Client: The target is a DNA primase from Reyvirus, possibly one domain of it, and the binder is a nanobody.
Target sequence: MKVWAAAVVNNGGDHYVFVSLNKEGIREQILEMARNECDDRAYFEKYYADDYLDYDDYLVDQYLIQAHEEIDL
Starting nanobody: QVQLVESGGGLVQAGGSLRLSCAASGFTIDVWRMEWYRQAPGKEREGVAATTGFGHGTRYADSVKGRFTISRDNAKNTVYLQMNSLKPEDTAVYYCNVRPRSRWGYRGDYWGQGTQVTVSA

Co-folded model of the target and the binder:
């Protein structure tokens, strides 16, 4: 069985480790955290709207430090 | 150590096709935004195509839409650029890029060595 582990930094500079059975679970945890603490939509629209698929795609990229798929032995 | 290695460039006549590969090592591409850039002589480097983090979508420069397709193969840790209907204007060095960064902090900017694509009239 494999799990994903990710290192994440929030907009206050705090570091977290998220784990999930799949990579989409990592993304969902990041978005849940970001929605509870961050409203960066005006900045996104001004500077990054052409670079990303959407605001969620932009947010995830701001929080993610690194991620790995690991084998759980 | 993060490393990107492009391959697949060459000389092709207008209207032809090429497929570029970007083999990644030192990280898992699955969750990262991966991009292709190109630079023609005397021009600034420009974005060509991107595949989003987690693979949810793709983006293309207007000049290549409908002709180029970016894709990824996570099992091979490789990103591809399929280039069809090539034009002399597509002549450039093509680079693969990953930018693991956070607006709260900067993480790096990694580029491959580039692969030359030359399209003859």
């Amino acid at each position: 069985m494999k799990v994903w582990a990710a290192a994440v930094v929030n907009n206050g500079g705090d570091h977290y480790v998220f784990v999930s059975l799949n990579k989409e679970g990592i993304r969902e945890q990041i978005l849940e955290m970001a929605r509870n603490e961050c409203d960066d939509r005006a900045y996104f629209e001004k500077y990054y709207a052409d670079d990303y698929l959407d605001y969620d795609d932009y947010l995830v990229d701001q929080y993610l430090i690194q991620a790995h798929e690991e084998i759980d032995l | 150590q993060v490393q990107l290695v492009e391959s697949g460039g060459g000389l092709v006549q207008a209207g032809g096709s090429l497929r570029l590969s970007c083999a990644a090592s030192g990280f898992t591409i699955d969750v990262w935004r991966m991009e292709w850039y190109r630079q023609a002589p005397g021009k600034e480097r420009e974005g060509v195509a991107a595949t989003t983090g987690f693979g949810h979508g793709t983006r293309y420069a207007d000049s290549v839409k409908g002709r180029f397709t970016i894709s990824r193969d996570n099992a091979k840790n490789t990103v591809y650029l399929q280039m069809n209907s090539l034009k002399p204007e597509d002549t450039a060095v093509y680079y693969c890029n990953v930018r693991p960064r956070s607006r709260w902090g900067y993480r790096g900017d990694y580029w491959g060595q580039g692969t030359q694509v030359t399209v003859s009239a």
Both chains are numbered sequentially from the first residue shown. What does the binding site look like?

Consultant: It is a mixed surface with a strong acidic character. The target's D40, D50, D51, D57 and D61 supply negative charge, while W4, I26, V60, L64 and A67 offer nonpolar patches. In the starting model, the nanobody's CDR1 lies near W4 and the 64–67 stretch, CDR2 reaches K23, R27 and D57, and CDR3 covers V9, N10, D40, Y43 and Q62. All of this, structures and binding effects alike, is computed rather than measured, and only experiments could confirm it.

Client: The first round is F54Y, in CDR2. What does F54 touch in the template?

Consultant: F54 sits against the target's K23, I26, R27 and V60, a pocket lined by nonpolar side chains and the carbon chains of basic ones. The substitution is predicted to be damaging, so the starting design remains the template. Y54 has no reliably modelled position, so its contacts cannot explain the result. A plausible reason is that tyrosine's added hydroxyl suits a largely nonpolar pocket less well.

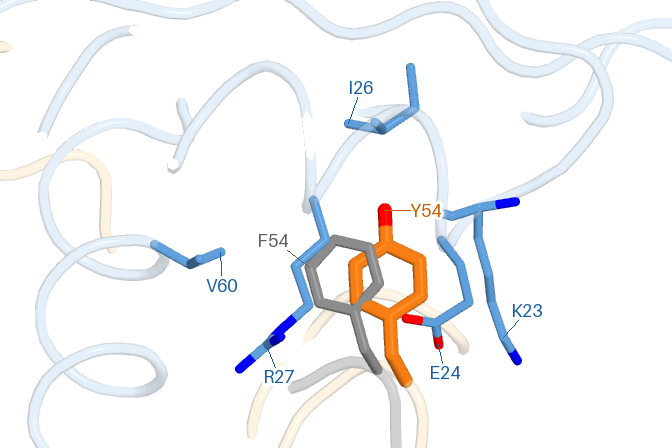
Close-up of F54Y, the variant laid onto the earlier design's pose, with the old side chain in gray, the new one in orange and the target's K23, E24, I26, R27 and V60 in blue. Throughout, dashed lines are the polar contacts of just the one model drawn; the text goes by what most predictions agree on, which may be fewer bonds.

Client: Next is P100R, in CDR3. Does P100 do anything at the interface?

Consultant: P100 makes no lasting contact with the target. Replacing it is predicted to be advantageous, and P100R is carried into the template. R100 makes no lasting contact either, so the modelled contacts leave the gain unexplained. One possibility is longer-range attraction between its positive charge and the acidic surface.

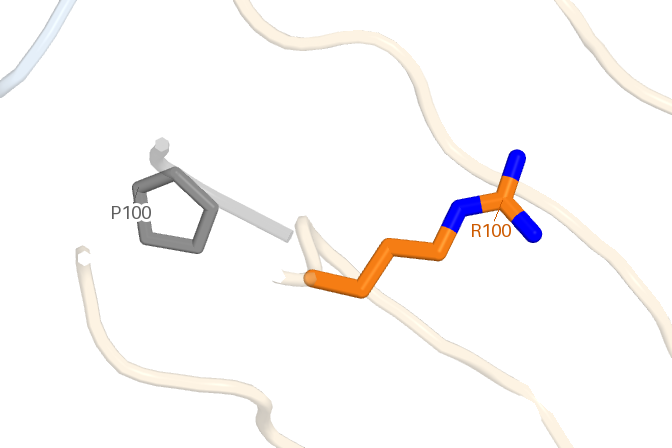
Close-up of P100R, the old binder laid onto the new pose, with no target residue close enough to be drawn.

Client: The third round is A50L, in CDR2. What is A50's role?

Consultant: A50 is another position without a steady target contact. A50L is predicted to be advantageous and joins the template. L50 only grazes the target's D51, which is little to account for the gain. Its larger nonpolar side chain may simply fill space better at the edge of the interface.

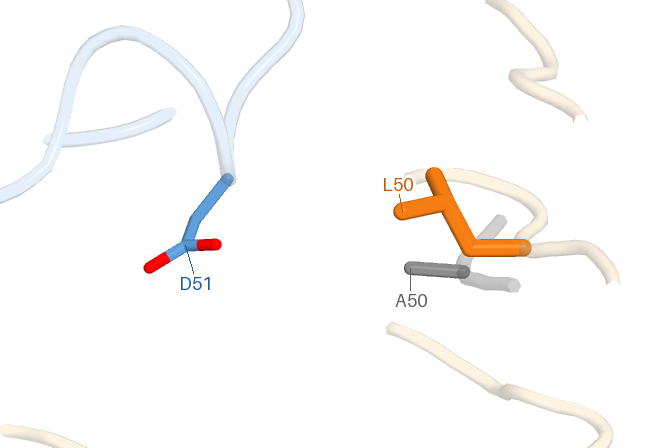
Close-up of A50L, with the target's D51 drawn.

Client: Now two CDR2 substitutions arrive together, T52A and G53F. What would they replace?

Consultant: T52 rests against the target's L53 and D57; G53, with no side chain, has only a marginal contact with D57. The pair is predicted to be strongly advantageous, and both substitutions enter the template. A52 keeps the contact with L53. F53 lies against D57, V60, D61 and L64, and its backbone hydrogen-bonds to D57. Nearby, L50 now reaches the target's Y52 and L53. The large aromatic surface gained at 53 is a likely contributor, but this round cannot divide the credit between the two.

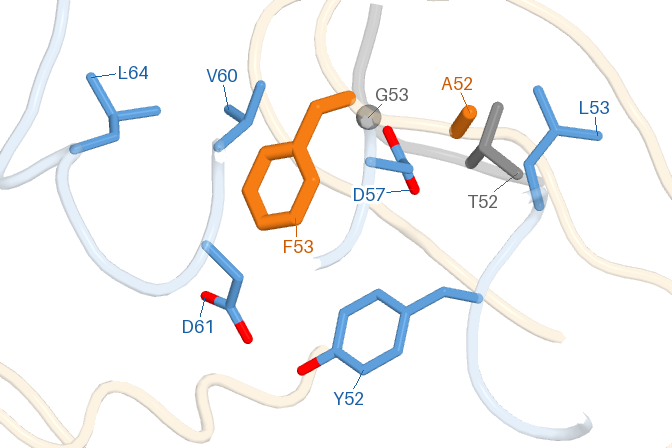
Close-up of T52A and G53F, with the target's Y52, L53, D57, V60, D61 and L64 drawn.

Client: Another pair follows: F54Q in CDR2 and R101Y in CDR3. What is at stake?

Consultant: In the current template, F54 contacts the target's K23, I26, R27, L64 and A67. R101 lies against Y48, and its backbone hydrogen-bonds to D61 and Q62. Making both changes is predicted to be severely damaging, so the template stands. Neither new residue has a dependable modelled position. Exchanging an aromatic ring for a polar amide at 54 may be costly, but the pair alone does not show which substitution is responsible.

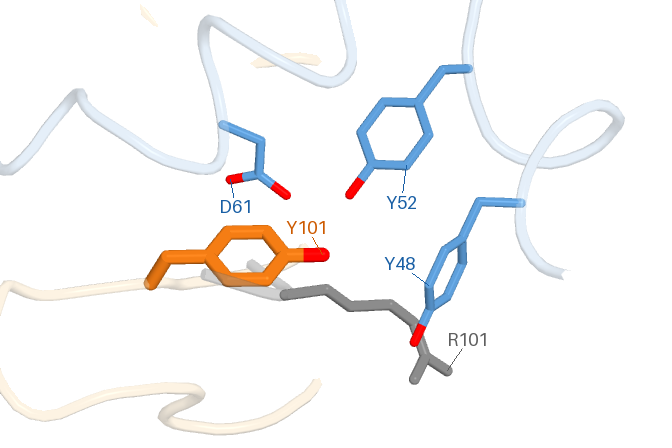
Close-up of R101Y, the variant laid onto the earlier design's pose, with the target's Y48, Y52 and D61 drawn.

Client: What about R103Q with Y106R, both in CDR3?

Consultant: R103 forms a salt bridge with the target's D40, rests on Y43 and hydrogen-bonds to Q62 through its backbone. Y106 lies against I65. Together the substitutions are predicted to be damaging, and the template is unchanged. Q103 retains only a backbone hydrogen bond, now to H15, and R106 finds no steady partner. R100 also loses its modelled links to D61, although R101 and R107 gain hydrogen bonds at Q62. Loss of the charge pairing with D40 is a reasonable suspect, but the two effects are not separated.

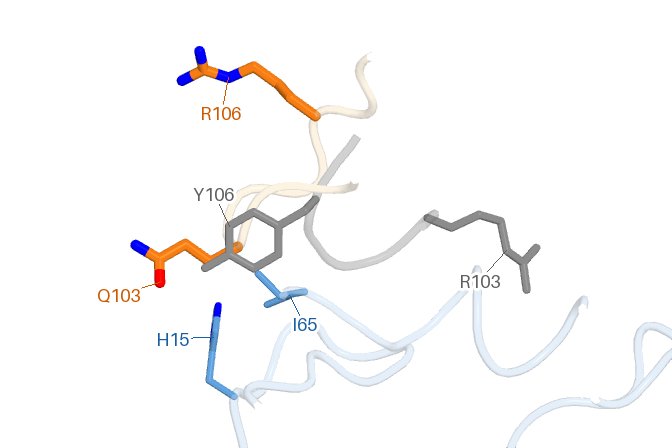
Close-up of R103Q and Y106R, the old binder laid onto the new pose, with the target's H15 and I65 drawn.

Client: The next round is F53A, which trims one of the residues introduced earlier. What would be removed?

Consultant: The phenyl ring that meets the target's D57, V60, D61 and L64 would go. The prediction is damaging, so F53 stays in the template. A53 preserves the backbone hydrogen bond to D57 but loses the side-chain packing. F54 regains V60 and W104 gains contacts at V9, evidently without making up the difference. The likely reason is size: alanine is too small to cover this patch.

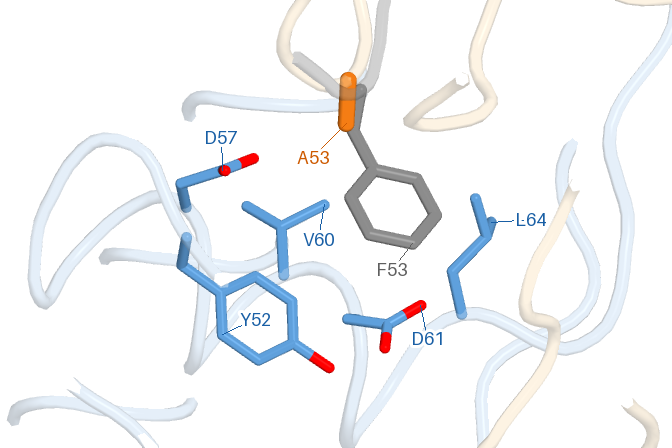
Close-up of F53A, with the target's Y52, D57, V60, D61 and L64 drawn.

Client: R101Y comes back, this time alone. Does R101 still have the same contacts?

Consultant: Yes: the target's Y48 beside its side chain, and D61 and Q62 hydrogen-bonded to its backbone. By itself the substitution is predicted to be tolerated, with essentially no change, and the template keeps R101. Y101 still lies against Y48, keeps both backbone hydrogen bonds and adds one to Y52. An aromatic side chain can plausibly replace arginine's contact with a tyrosine. This makes F54Q the likelier source of the earlier pair's loss, though an effect of the combination remains possible.

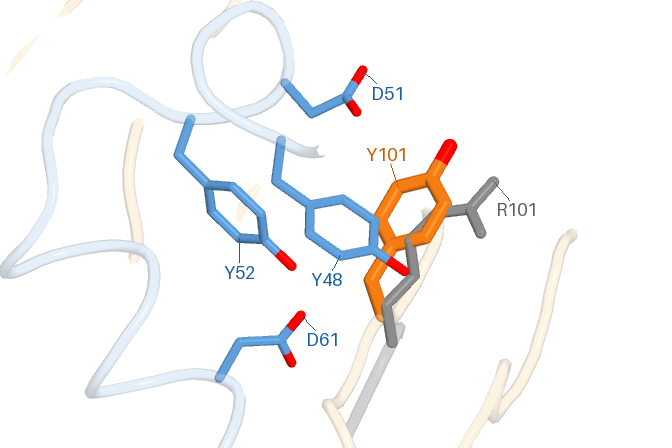
Close-up of R101Y, with the target's Y48, D51, Y52 and D61 drawn.

Client: Position 53 again, now F53P. How does it fare?

Consultant: The template's F53 still offers its ring to D57, V60, D61 and L64 and its backbone to D57. Proline here is predicted to be severely damaging, so the template is retained. P53 touches only the target's D57 and D61; the backbone hydrogen bond and the contacts with V60 and L64 disappear. L50 also loses Y52 and L53, while R33 gains a salt bridge with D51. Proline's small, rigid ring probably cannot replace phenylalanine's broad nonpolar surface.

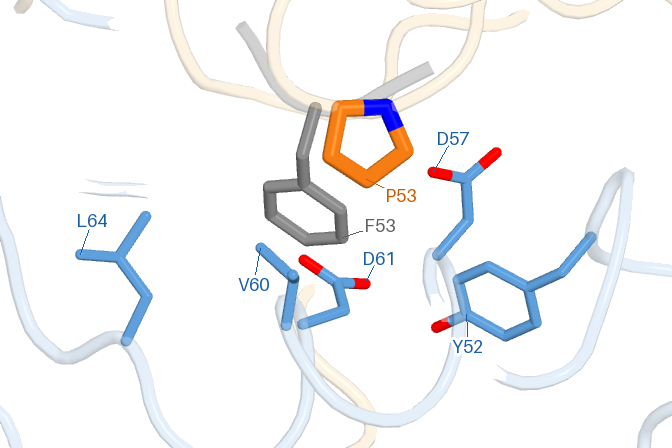
Close-up of F53P, with the target's Y52, D57, V60, D61 and L64 drawn.

Client: Turning to CDR1, the substitution is V31H. What does V31 contribute?

Consultant: V31 is a small nonpolar contact against the target's W4 and A67. Histidine is predicted to be severely damaging there, and the template does not change. H31 stays beside A67 and its side chain hydrogen-bonds to that residue's backbone, but the contact with W4 is gone, and W32 loses Q66. The new hydrogen bond evidently does not compensate, perhaps because a polar ring is a poor substitute for valine on a nonpolar patch.

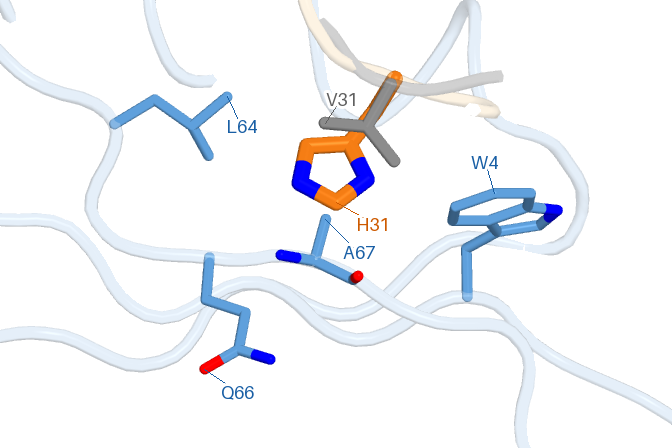
Close-up of V31H, with the target's W4, L64, Q66 and A67 drawn.

Client: R100E reverses the charge at a position changed earlier. Does R100 have contacts by now?

Consultant: It does in the current template: a salt bridge with the target's D61, and side-chain hydrogen bonds to the backbone of D61, L64 and I65. The reversal is predicted to be damaging, so R100 remains in the template. E100 is left with a faint contact at D61. Elsewhere, R103 loses its backbone hydrogen bond to Q62, and W104 moves from N11 and Q62 towards V9 and G13. Like charges facing each other at D61 are the simplest explanation.

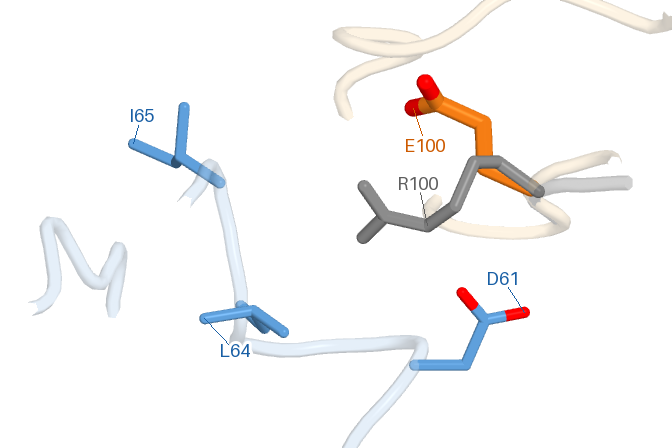
Close-up of R100E, with the target's D61, L64 and I65 drawn.

Client: The following round pairs R100I with W104Y. What does W104 touch?

Consultant: W104 lies against the target's N11, Q62 and Y63 and hydrogen-bonds to N11, while R100 has the D61-centred contacts just described. The double substitution is predicted to be damaging; the template keeps both residues. Neither I100 nor Y104 settles into a steady contact, and R101 loses Y48 and its backbone hydrogen bond to D61. Isoleucine cannot supply arginine's charge and tyrosine is smaller than tryptophan, but the round does not say which matters more.

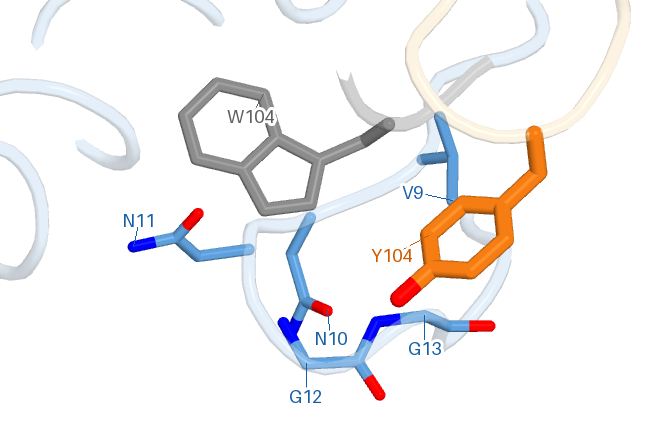
Close-up of W104Y, the old binder laid onto the new pose, with the target's V9, N10, N11, G12 and G13 drawn.

Client: R103K at least preserves the positive charge. Is that enough to replace R103?

Consultant: R103 has three links to the target to maintain: the salt bridge with D40, the contact with Y43 and the backbone hydrogen bond to Q62. The substitution is predicted to be damaging, so the template retains arginine. K103 loses all three and only brushes H15, while R100 loses its links to D61. Charge alone seems insufficient; the larger, flatter head group of arginine probably suits this spot better.

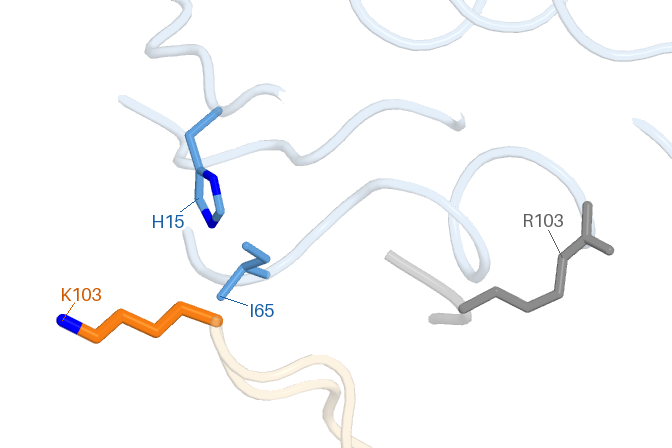
Close-up of R103K, the old binder laid onto the new pose, with the target's H15 and I65 drawn.

Client: Next is D30S, in CDR1. What is D30 doing?

Consultant: D30 rests against the target's W4. Serine is predicted to be advantageous here, and D30S enters the template. The direct contact actually weakens, with S30 only skimming W4 and K23. Elsewhere, R33 gains a salt bridge with D57, F54 exchanges A67 for V60, and W104's side chain hydrogen-bonds to the backbone of V9. Removing a negative charge from a binder that faces an acidic surface is a plausible reason.

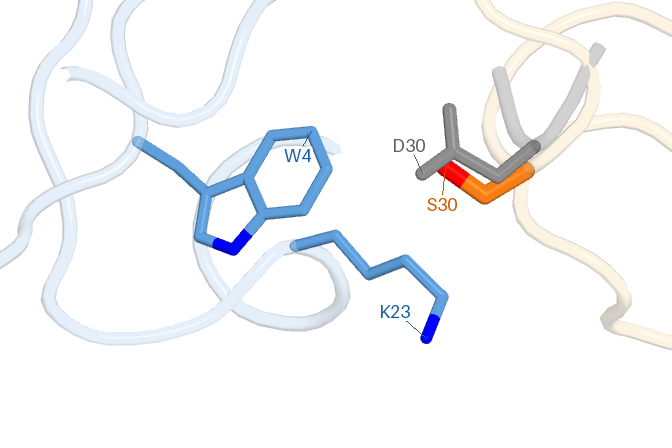
Close-up of D30S, with the target's W4 and K23 drawn.

Client: R103A removes nearly the whole side chain. What is the verdict?

Consultant: R103 still holds D40, Y43 and Q62 in the updated template. Its replacement is predicted to be severely damaging, and the template stays put. A103 has only slight contacts with the target's H15 and I65. F54 loses V60, R101 loses its backbone hydrogen bond to Q62, and W104 loses V9. Alanine has neither the charge to pair with D40 nor the reach to cover Y43.

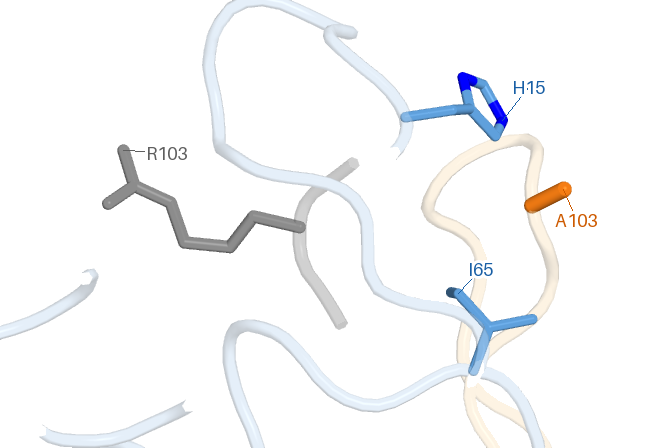
Close-up of R103A, the old binder laid onto the new pose, with the target's H15 and I65 drawn.

Client: And G105D, further along CDR3?

Consultant: G105 makes only light contact with the target's V9 and Q62. Aspartate is predicted to be damaging, so glycine stays in the template. D105 gains a firmer contact with V9, yet R33 loses its salt bridge with D57, F54 loses V60 and S102 loses its packing against Q62. An added negative charge is probably unwelcome beside such an acidic target.

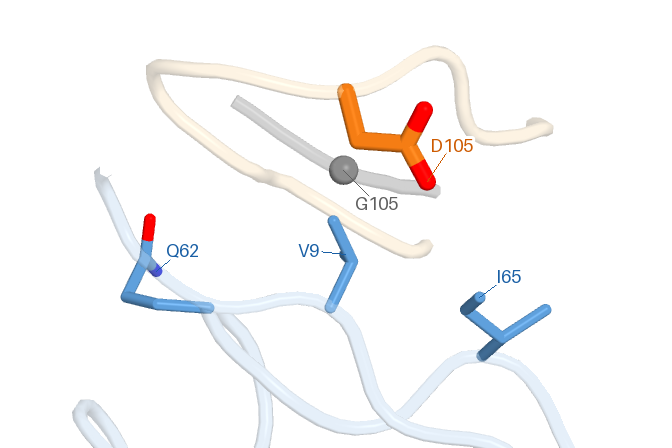
Close-up of G105D, with the target's V9, Q62 and I65 drawn.

Client: F53Y and R103K come together. What does the template have at those positions?

Consultant: F53 covers the target's V60, D61 and L64 and hydrogen-bonds to D57 through its backbone; R103 keeps its links to D40, Y43 and Q62. The combination is predicted to be severely damaging, leaving the template as it was. Y53 preserves F53's contacts and adds a side-chain hydrogen bond to D61. K103 contacts N11 and keeps a backbone hydrogen bond to Q62, but loses D40 and Y43. That loss is the likelier problem, since R103K was also unfavorable alone, but F53Y has not been tested separately.

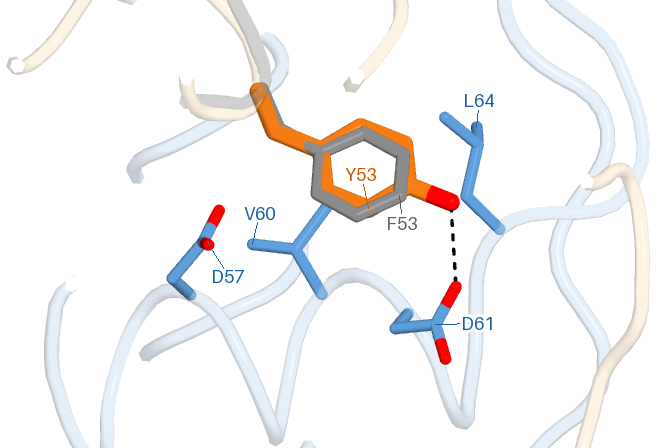
Close-up of F53Y, with the target's D57, V60, D61 and L64 drawn.

Client: Which design is the overall best, then?

Consultant: It is the template after D30S, which carries D30S, A50L, T52A, G53F and P100R. It is predicted to bind far better than the starting nanobody.
Final nanobody: QVQLVESGGGLVQAGGSLRLSCAASGFTISVWRMEWYRQAPGKEREGVALTAFFGHGTRYADSVKGRFTISRDNAKNTVYLQMNSLKPEDTAVYYCNVRRRSRWGYRGDYWGQGTQVTVSA

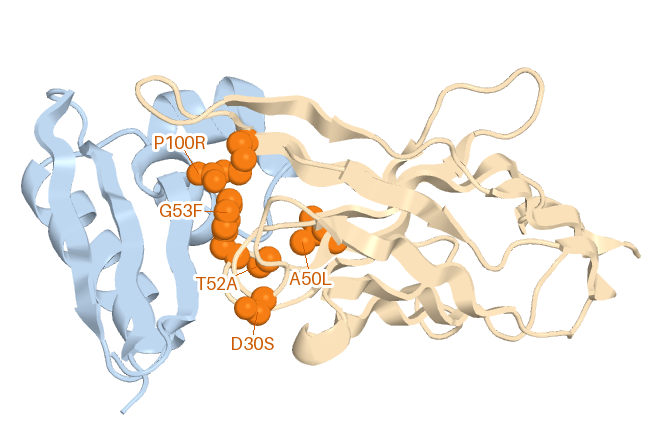
The whole final complex, with the target in pale blue, the binder in pale orange and the side chains that differ from the start shown as orange spheres.

Client: What does this target want from a binder?

Consultant: The predictions favor aromatic, nonpolar side chains in CDR2. Phenylalanine at 54 suits the pocket around the target's K23, I26, R27 and V60; tyrosine is predicted to be worse, and glutamine fares badly in a pair. Phenylalanine at 53 covers V60, D61 and L64, where alanine and proline fall short and tyrosine remains unresolved. Leucine at 50 is favored beside them, while alanine at 52 has never been judged apart from F53.

Client: And the charged positions?

Consultant: They favor arginine at 103, facing D40 and Y43: lysine and alanine both lose out alone, and glutamine does so in a pair. Arginine is also favored at 100, near D61, over proline and glutamate; isoleucine was tried only alongside W104Y. Position 101 is more forgiving, accepting arginine or tyrosine. W104 has extensive contacts around V9, N10, N11, Q62 and Y63, so keeping it is sensible, though its own contribution has not been isolated.

Client: What should a designer avoid?

Consultant: Mainly, added negative charge facing this acidic surface: glutamate at 100 and aspartate at 105 are both unfavorable, and serine is preferred to aspartate at 30. The predictions also disfavor replacing V31, a small nonpolar residue beside W4 and A67, with histidine. A new hydrogen bond is no guarantee of improvement, as V31H shows; here, matching the nonpolar patches and placing positive charge opposite the aspartates appear to matter more.